The target was a phage tail assembly chaperone from Pseudomonadota, possibly one domain of the full protein, and the binder was a nanobody.

Target sequence: MNYKSLLKPNSAPTEIPALGQKVFVRRLSSTELDDYLKAIDRETDNDKLNVLGIELFLGALVNEDGSKPKKTDLPTVAELLAVHAPGDLKEAVMDVQRNSYGTLETARKN

Starting nanobody: QVQLQESGGGLVQPGGSLRLSCAASGTDISLSVMGWYRQAPGKERELVASIDPVGVLKYAESVEGRFTISRDNVKNTLYLQMNSLKPEDTAMYYCRDMFTGSWGQGTQVTVSS

Here is the predicted structure of the unmutated complex.
Amino acid sequence: MNYKSLLKPNSAPTEIPALGQKVFVRRLSSTELDDYLKAIDRETDNDKLNVLGIELFLGALVNEDGSKPKKTDLPTVAELLAVHAPGDLKEAVMDVQRNSYGTLETARKN
Amino acid sequence: QVQLQESGGGLVQPGGSLRLSCAASGTDISLSVMGWYRQAPGKERELVASIDPVGVLKYAESVEGRFTISRDNVKNTLYLQMNSLKPEDTAMYYCRDMFTGSWGQGTQVTVSS
Repeated sequence: MNYKSLLKPNSAPTEIPALGQKVFVRRLSSTELDDYLKAIDRETDNDKLNVLGIELFLGALVNEDGSKPKKTDLPTVAELLAVHAPGDLKEAVMDVQRNSYGTLETARKN
Repeated sequence: QVQLQESGGGLVQPGGSLRLSCAASGTDISLSVMGWYRQAPGKERELVASIDPVGVLKYAESVEGRFTISRDNVKNTLYLQMNSLKPEDTAMYYCRDMFTGSWGQGTQVTVSS
């Protein structure tokens, strides 16, 4: 048995409401989540923290079939900041994390 | 609105122990990544320990084996047990909800003979 086959992720995309519409997100890997947490550990500037969070959200977006969206089909961080309230952006970023940790359903009930 | 209130700091001799508490409201800490940070005079704030929603613990190398992060989900309270304290552990210690980015006000720990 070649257990390198375990490197192929097998989770289907999750449909979540975010920023006024339904989007599809993948679960971020343990390394991706760790790298994000390390980046925000070193950062104290709120504007830069918001950028890091929105980049995490954008990096989690997938097409319904799980494929990577074209770069031209994604908004920029600046475009999202220009049109969405800070609370809505923060909620979208939190839901991508919750989905990846497997806690999204529990957070919605609370 | 997330509120985090640290307590348990104080003056202790080298080799001593302290237990820090962080009472949280407006957030469920069991569903977040929670962290303890510290900032010594003239230094940048640094992550000391974290606990994620699935229970994975992480520690700075300087404190591993001496500090233990834990949480009480019923009391919605985060803890840092600090053993074998050294003068270099002297700092203001902060609780952080890393999903929301919210900080507590901090509690001072001073390790001095």

The site lay on the target's helices, spanning D34 to D41 and K90 to A107, and mixed charged and hydrophobic side chains. Numbering is sequential along each chain and follows no antibody scheme. Every structure and binding effect here was computed rather than measured.

## Variant 1: P53W+R96L+M98L

Together, P53W+R96L+M98L decreased predicted affinity. The binder's P53, in CDR2, had rested against target Y101. In CDR3, R96 had hydrogen-bonded to the backbone of target I40, and M98 had lain against target L37. The variant could not be placed reliably, and no single substitution could be blamed.

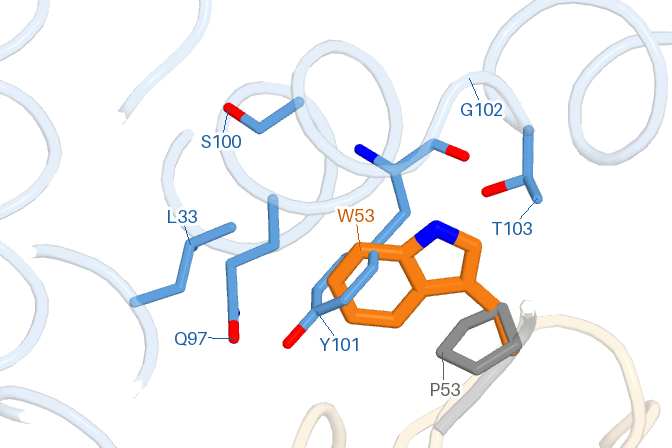
P53W near target Y101 and T103, laid onto the earlier pose, with the old side chain gray, the new one orange and target residues blue. These views use one predicted model apiece and draw its polar contacts as dashes; the description keeps to bonds found in a majority of the models.

## Variant 2: F99Y

F99Y was a predicted step back from the starting design. The binder's F99, in CDR3, had sat against target Q97 and Y101, but with tyrosine the binding mode became uncertain. The added hydroxyl may have lacked room or a hydrogen-bonding partner.

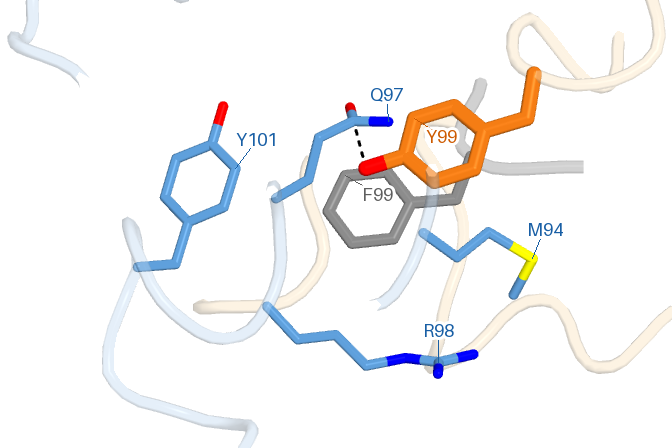
F99Y beside target M94, Q97, R98 and Y101.

## Variant 3: D28I+P53A+F99Y

Against D28I+P53A+F99Y, the starting design kept the predicted advantage. Isoleucine could not make the hydrogen bond from binder D28, in CDR1, to target N110, and alanine offered target Y101 less surface than proline. No dependable pose emerged, but F99Y alone had done the same, so the other substitutions could not be judged.

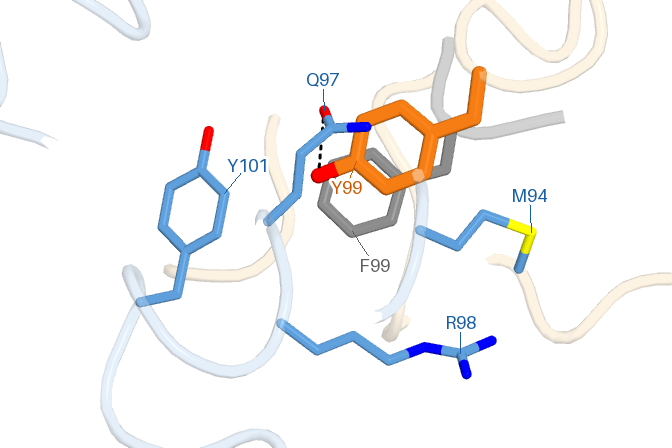
F99Y, one of this variant's substitutions, near target M94, Q97, R98 and Y101.

## Variant 4: R96P

As a result of R96P, computed affinity fell. Proline could not reproduce arginine's hydrogen bond to the backbone of target I40, and it may also have strained the base of CDR3. The resulting complex was too uncertain to distinguish these explanations.

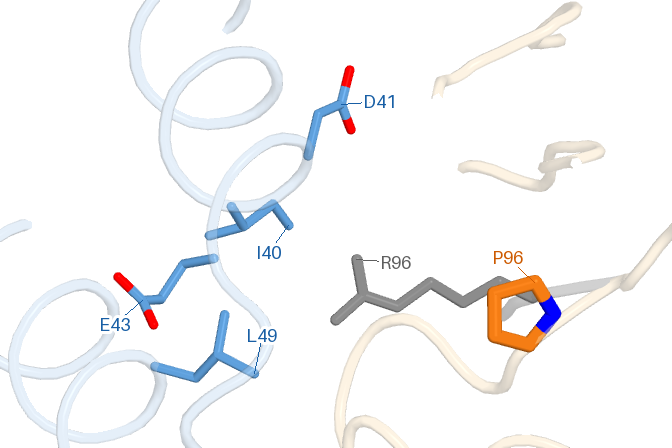
R96P, laid onto the earlier pose, near target I40, D41 and E43.

## Variant 5: M98G

M98G had little effect on predicted binding. Methionine had pressed against target L37, whereas glycine only grazed L37 and I40, suggesting that this side chain contributed little. The starting design was retained.

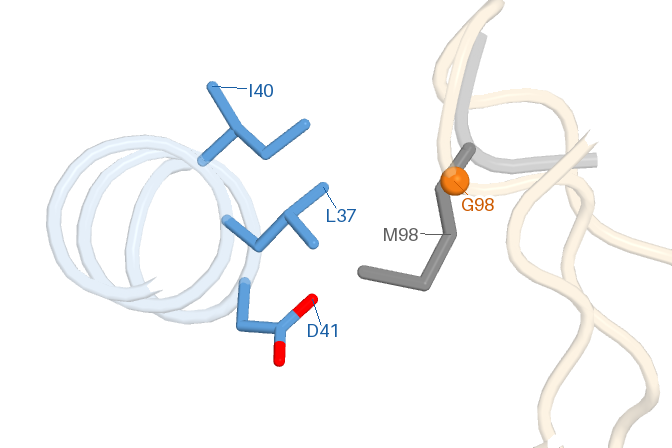
M98G opposite target L37, I40 and D41.

## Variant 6: F99I

The model suggested that F99I left affinity far higher than before. Isoleucine kept the contacts with target Q97 and Y101 and added M94, so a compact, branched side chain probably fitted this helix better than a flat ring.

Elsewhere, binder L31 gained a backbone hydrogen bond to target T103, and P53 also came to rest against T103. R96 lost its bond to target I40, pairing instead with D41. This became the best design so far.

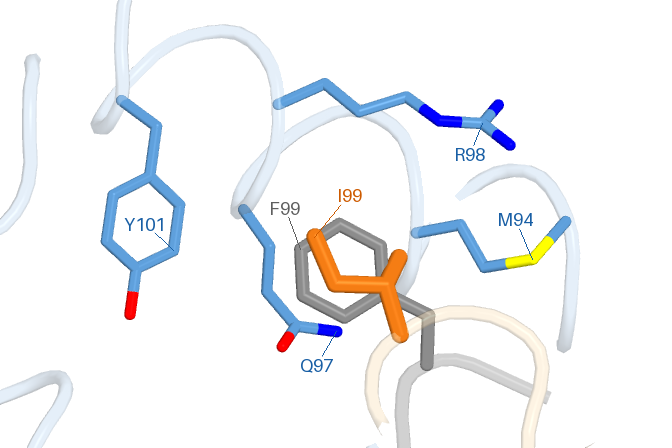
F99I against target M94, Q97, R98 and Y101.

## Variant 7: I29V+L31D+I99F

The I29V+L31D+I99F combination sharply decreased predicted affinity, and the pose shifted. Binder position 29 made no lasting contact with either residue. L31, in CDR1, had nestled against target T103, T106 and A107, but aspartate merely brushed R98, T103 and A107 and lost the backbone hydrogen bond. Phenylalanine at 99 gave up target M94. Either a charge on a largely nonpolar patch or the restored ring could have been costly.

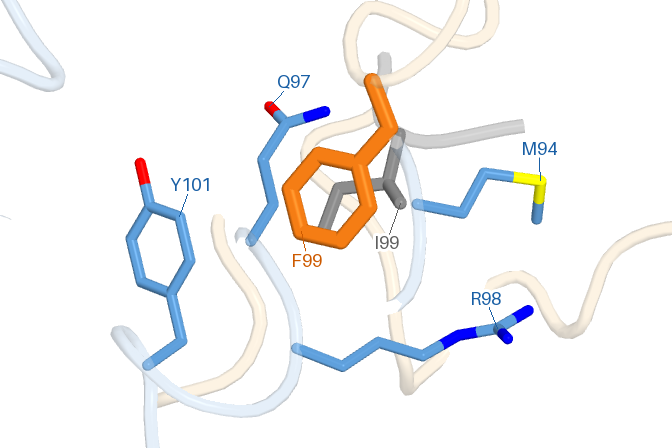
I99F, one of this variant's substitutions, near target M94, Q97, R98 and Y101.

## Variant 8: R96K

R96K was a predicted improvement on the best design so far and was carried forward. Both arginine and lysine formed a salt bridge with target D41, so the positive charge kept its acidic partner. The contacts did not explain the gain.

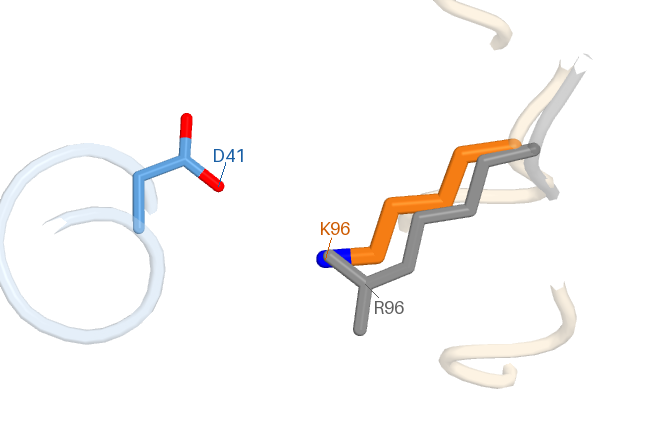
R96K opposite target D41.

## Variant 9: I99Y

Compared with I99Y, the best design so far held a large predicted advantage. Isoleucine's fit against target M94, Q97 and Y101 gave way to an unreliable pose. As in variant 2, a bulky ring with a polar tip seemed poorly suited here.

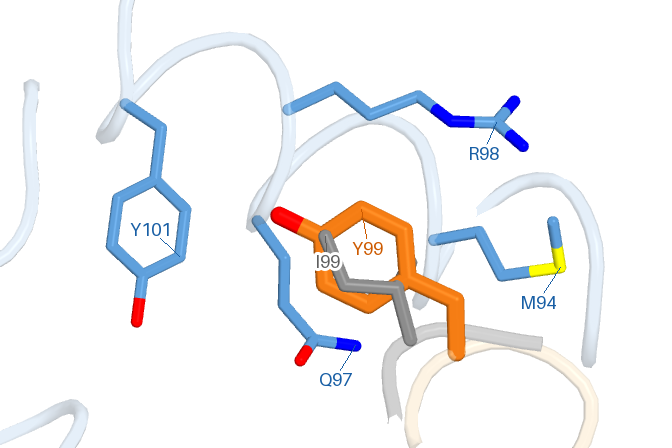
I99Y beside target M94, Q97, R98 and Y101.

## Variant 10: L31H+K96Q+I99N

With L31H+K96Q+I99N, expected affinity dropped steeply, and no trustworthy complex emerged. The substitutions replaced the hydrophobic side chains facing target T103 and M94 with polar ones and removed the charge paired with target D41. Their separate costs could not be determined.

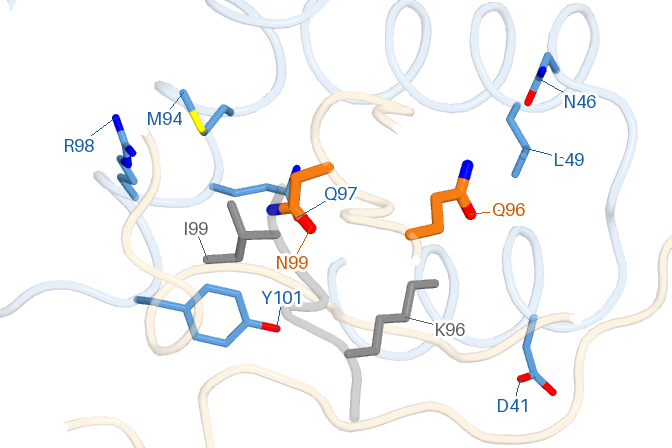
I99N and K96Q with target D41, M94, Q97, R98 and Y101.

## Variant 11: I99F

I99F greatly weakened predicted binding. Phenylalanine still met target Q97 and Y101 but lost M94. Binder T100 also lost contact with M94, and L31 lost its backbone hydrogen bond to target T103. This isolated reversal suggested that the side chain at 99 influenced how both CDR3 and CDR1 were seated.

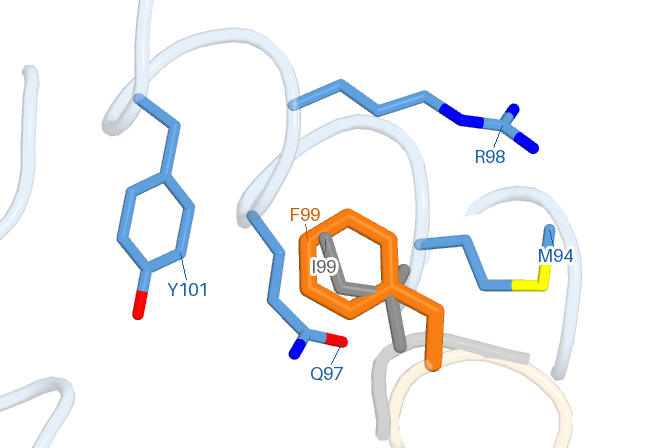
I99F against target M94, Q97, R98 and Y101.

## Variant 12: G101L

According to the model, G101L raised affinity. The binder's G101, in CDR3, had made no persistent contact, whereas leucine reached target I40. Burying these two hydrophobic side chains together plausibly supplied the gain, and the substitution was kept.

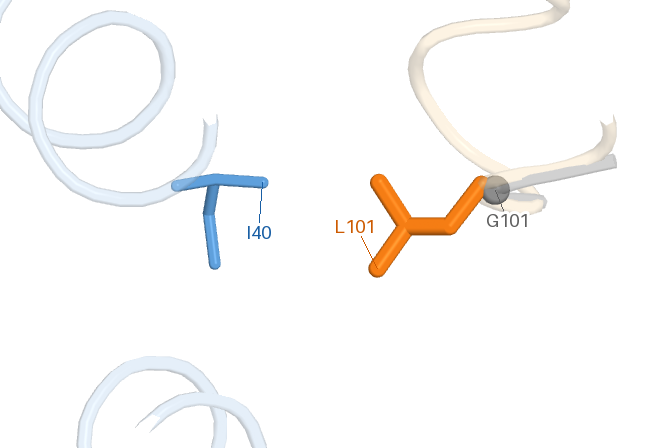
Binder G101L next to target I40.

## Variant 13: V54N+K96R+M98L

Jointly, V54N+K96R+M98L increased predicted affinity, giving a new best design so far. In CDR2, asparagine at 54 only skimmed target Y101, as valine had. Arginine at 96 exchanged lysine's salt bridge with target D41 for a hydrogen bond to the backbone of I40. Leucine at 98 preserved the contact with target L37, while binder L101 drew back from I40.

These contacts offered no clear explanation, and no substitution could be credited alone. In particular, the result did not show that arginine outperformed lysine.

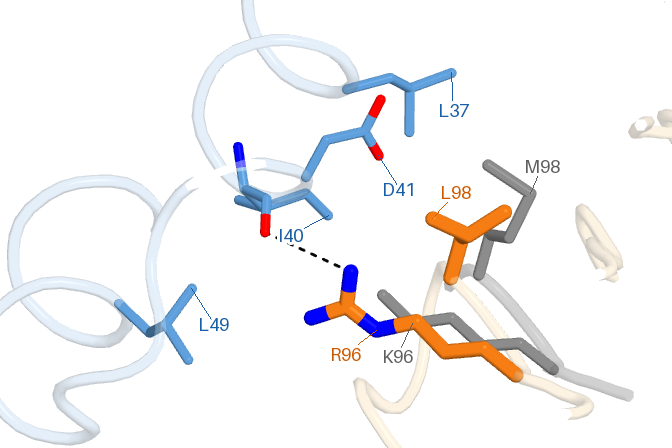
M98L and K96R near target L37, I40 and D41.

## Variant 14: L101Y

L101Y was a large predicted regression from the best design so far. The binder's leucine had only lightly touched target Y36 and I40, while tyrosine hydrogen-bonded to Y36 and lay against Y36, I40 and L49. The added contacts did not account for the loss, although fitting the larger ring may have introduced strain.

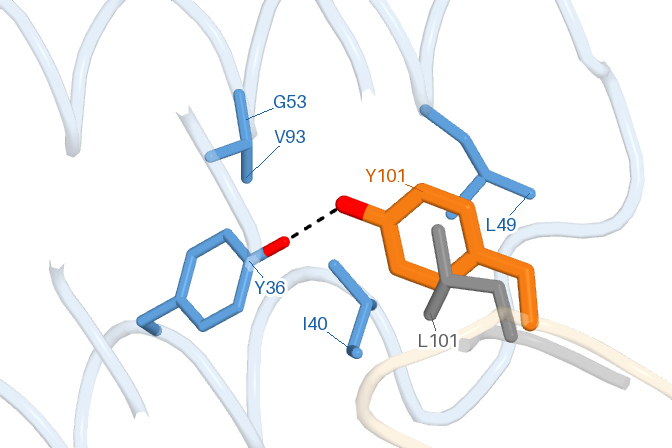
Binder L101Y among target Y36, I40 and L49.

## Variant 15: L98I

L98I and the best design so far were roughly tied in predicted binding, and leucine stayed. Both side chains rested against target L37. Together with M98G, this suggested a tolerant position.

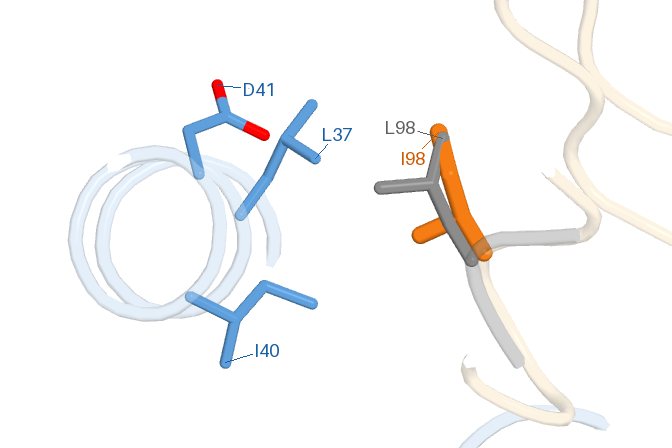
L98I opposite target L37, I40 and D41.

## Variant 16: P53L

As a result of P53L, computed affinity decreased greatly. Proline had sat against target Y101 and T103, whereas leucine met Y101, G102 and T106 in a shifted pose. Binder N54 gained contact with target G102, I99 with target R98, and R96 formed a salt bridge with target D41. However, binder L31 lost its packing against target T103, T106 and A107. The larger side chain probably displaced CDR1 from that patch.

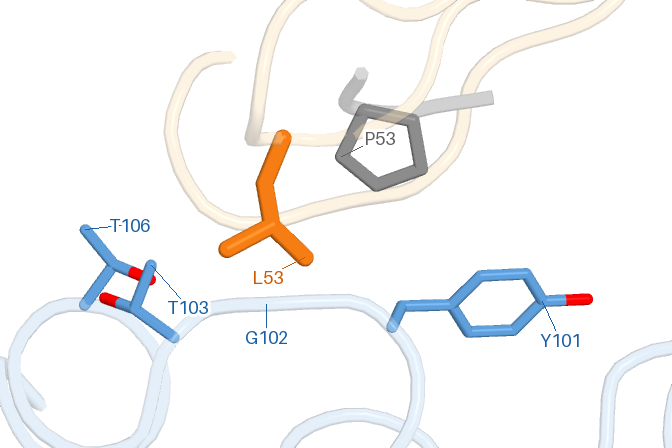
P53L near target Y101, G102, T103 and T106.

## The resulting design

Variant 13 was the best overall, differing from the start by V54N+M98L+F99I+G101L. It was predicted to bind far better than the starting nanobody, with a confidently modelled interface.

Its sequence: QVQLQESGGGLVQPGGSLRLSCAASGTDISLSVMGWYRQAPGKERELVASIDPNGVLKYAESVEGRFTISRDNVKNTLYLQMNSLKPEDTAMYYCRDLITLSWGQGTQVTVSS

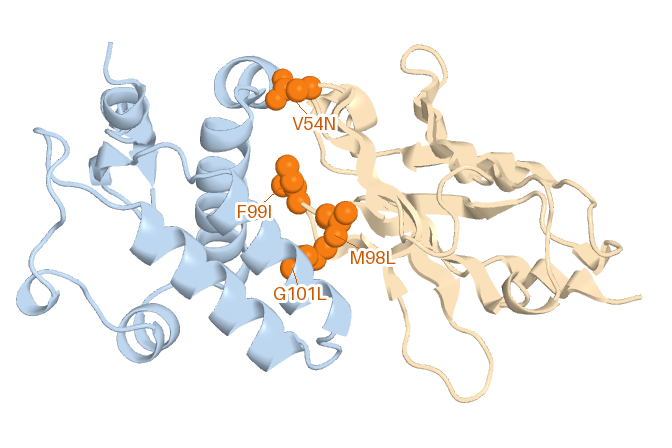
The final complex, with the target pale blue, the binder pale orange and side chains that differ from the start as orange spheres.

## What the target wanted

Above all, the predictions favored a compact, branched hydrophobic residue, isoleucine, at binder position 99, against target M94 and Q97. They also favored keeping proline at 53 against target Y101 and T103, and a long, positively charged side chain at 96 near target I40 and D41. L31 covered target T103, T106 and A107, though it was never changed alone. Binder position 98 was permissive, and at 101 leucine was preferred to glycine or tyrosine.

Several unchanged binder residues completed the modelled interface. V33 and D52 lay against target Y101, while framework Y37 hydrogen-bonded to target D41. K58 formed a salt bridge with target D34, and T100 contacted target M94 and made a backbone hydrogen bond to K90.

The predictions argued against aromatic rings at binder position 99, proline at 96, leucine at 53 and tyrosine at 101 and, less certainly, against polar residues at 31. Extra contacts did not guarantee stronger predicted binding, especially when they came at the expense of existing ones.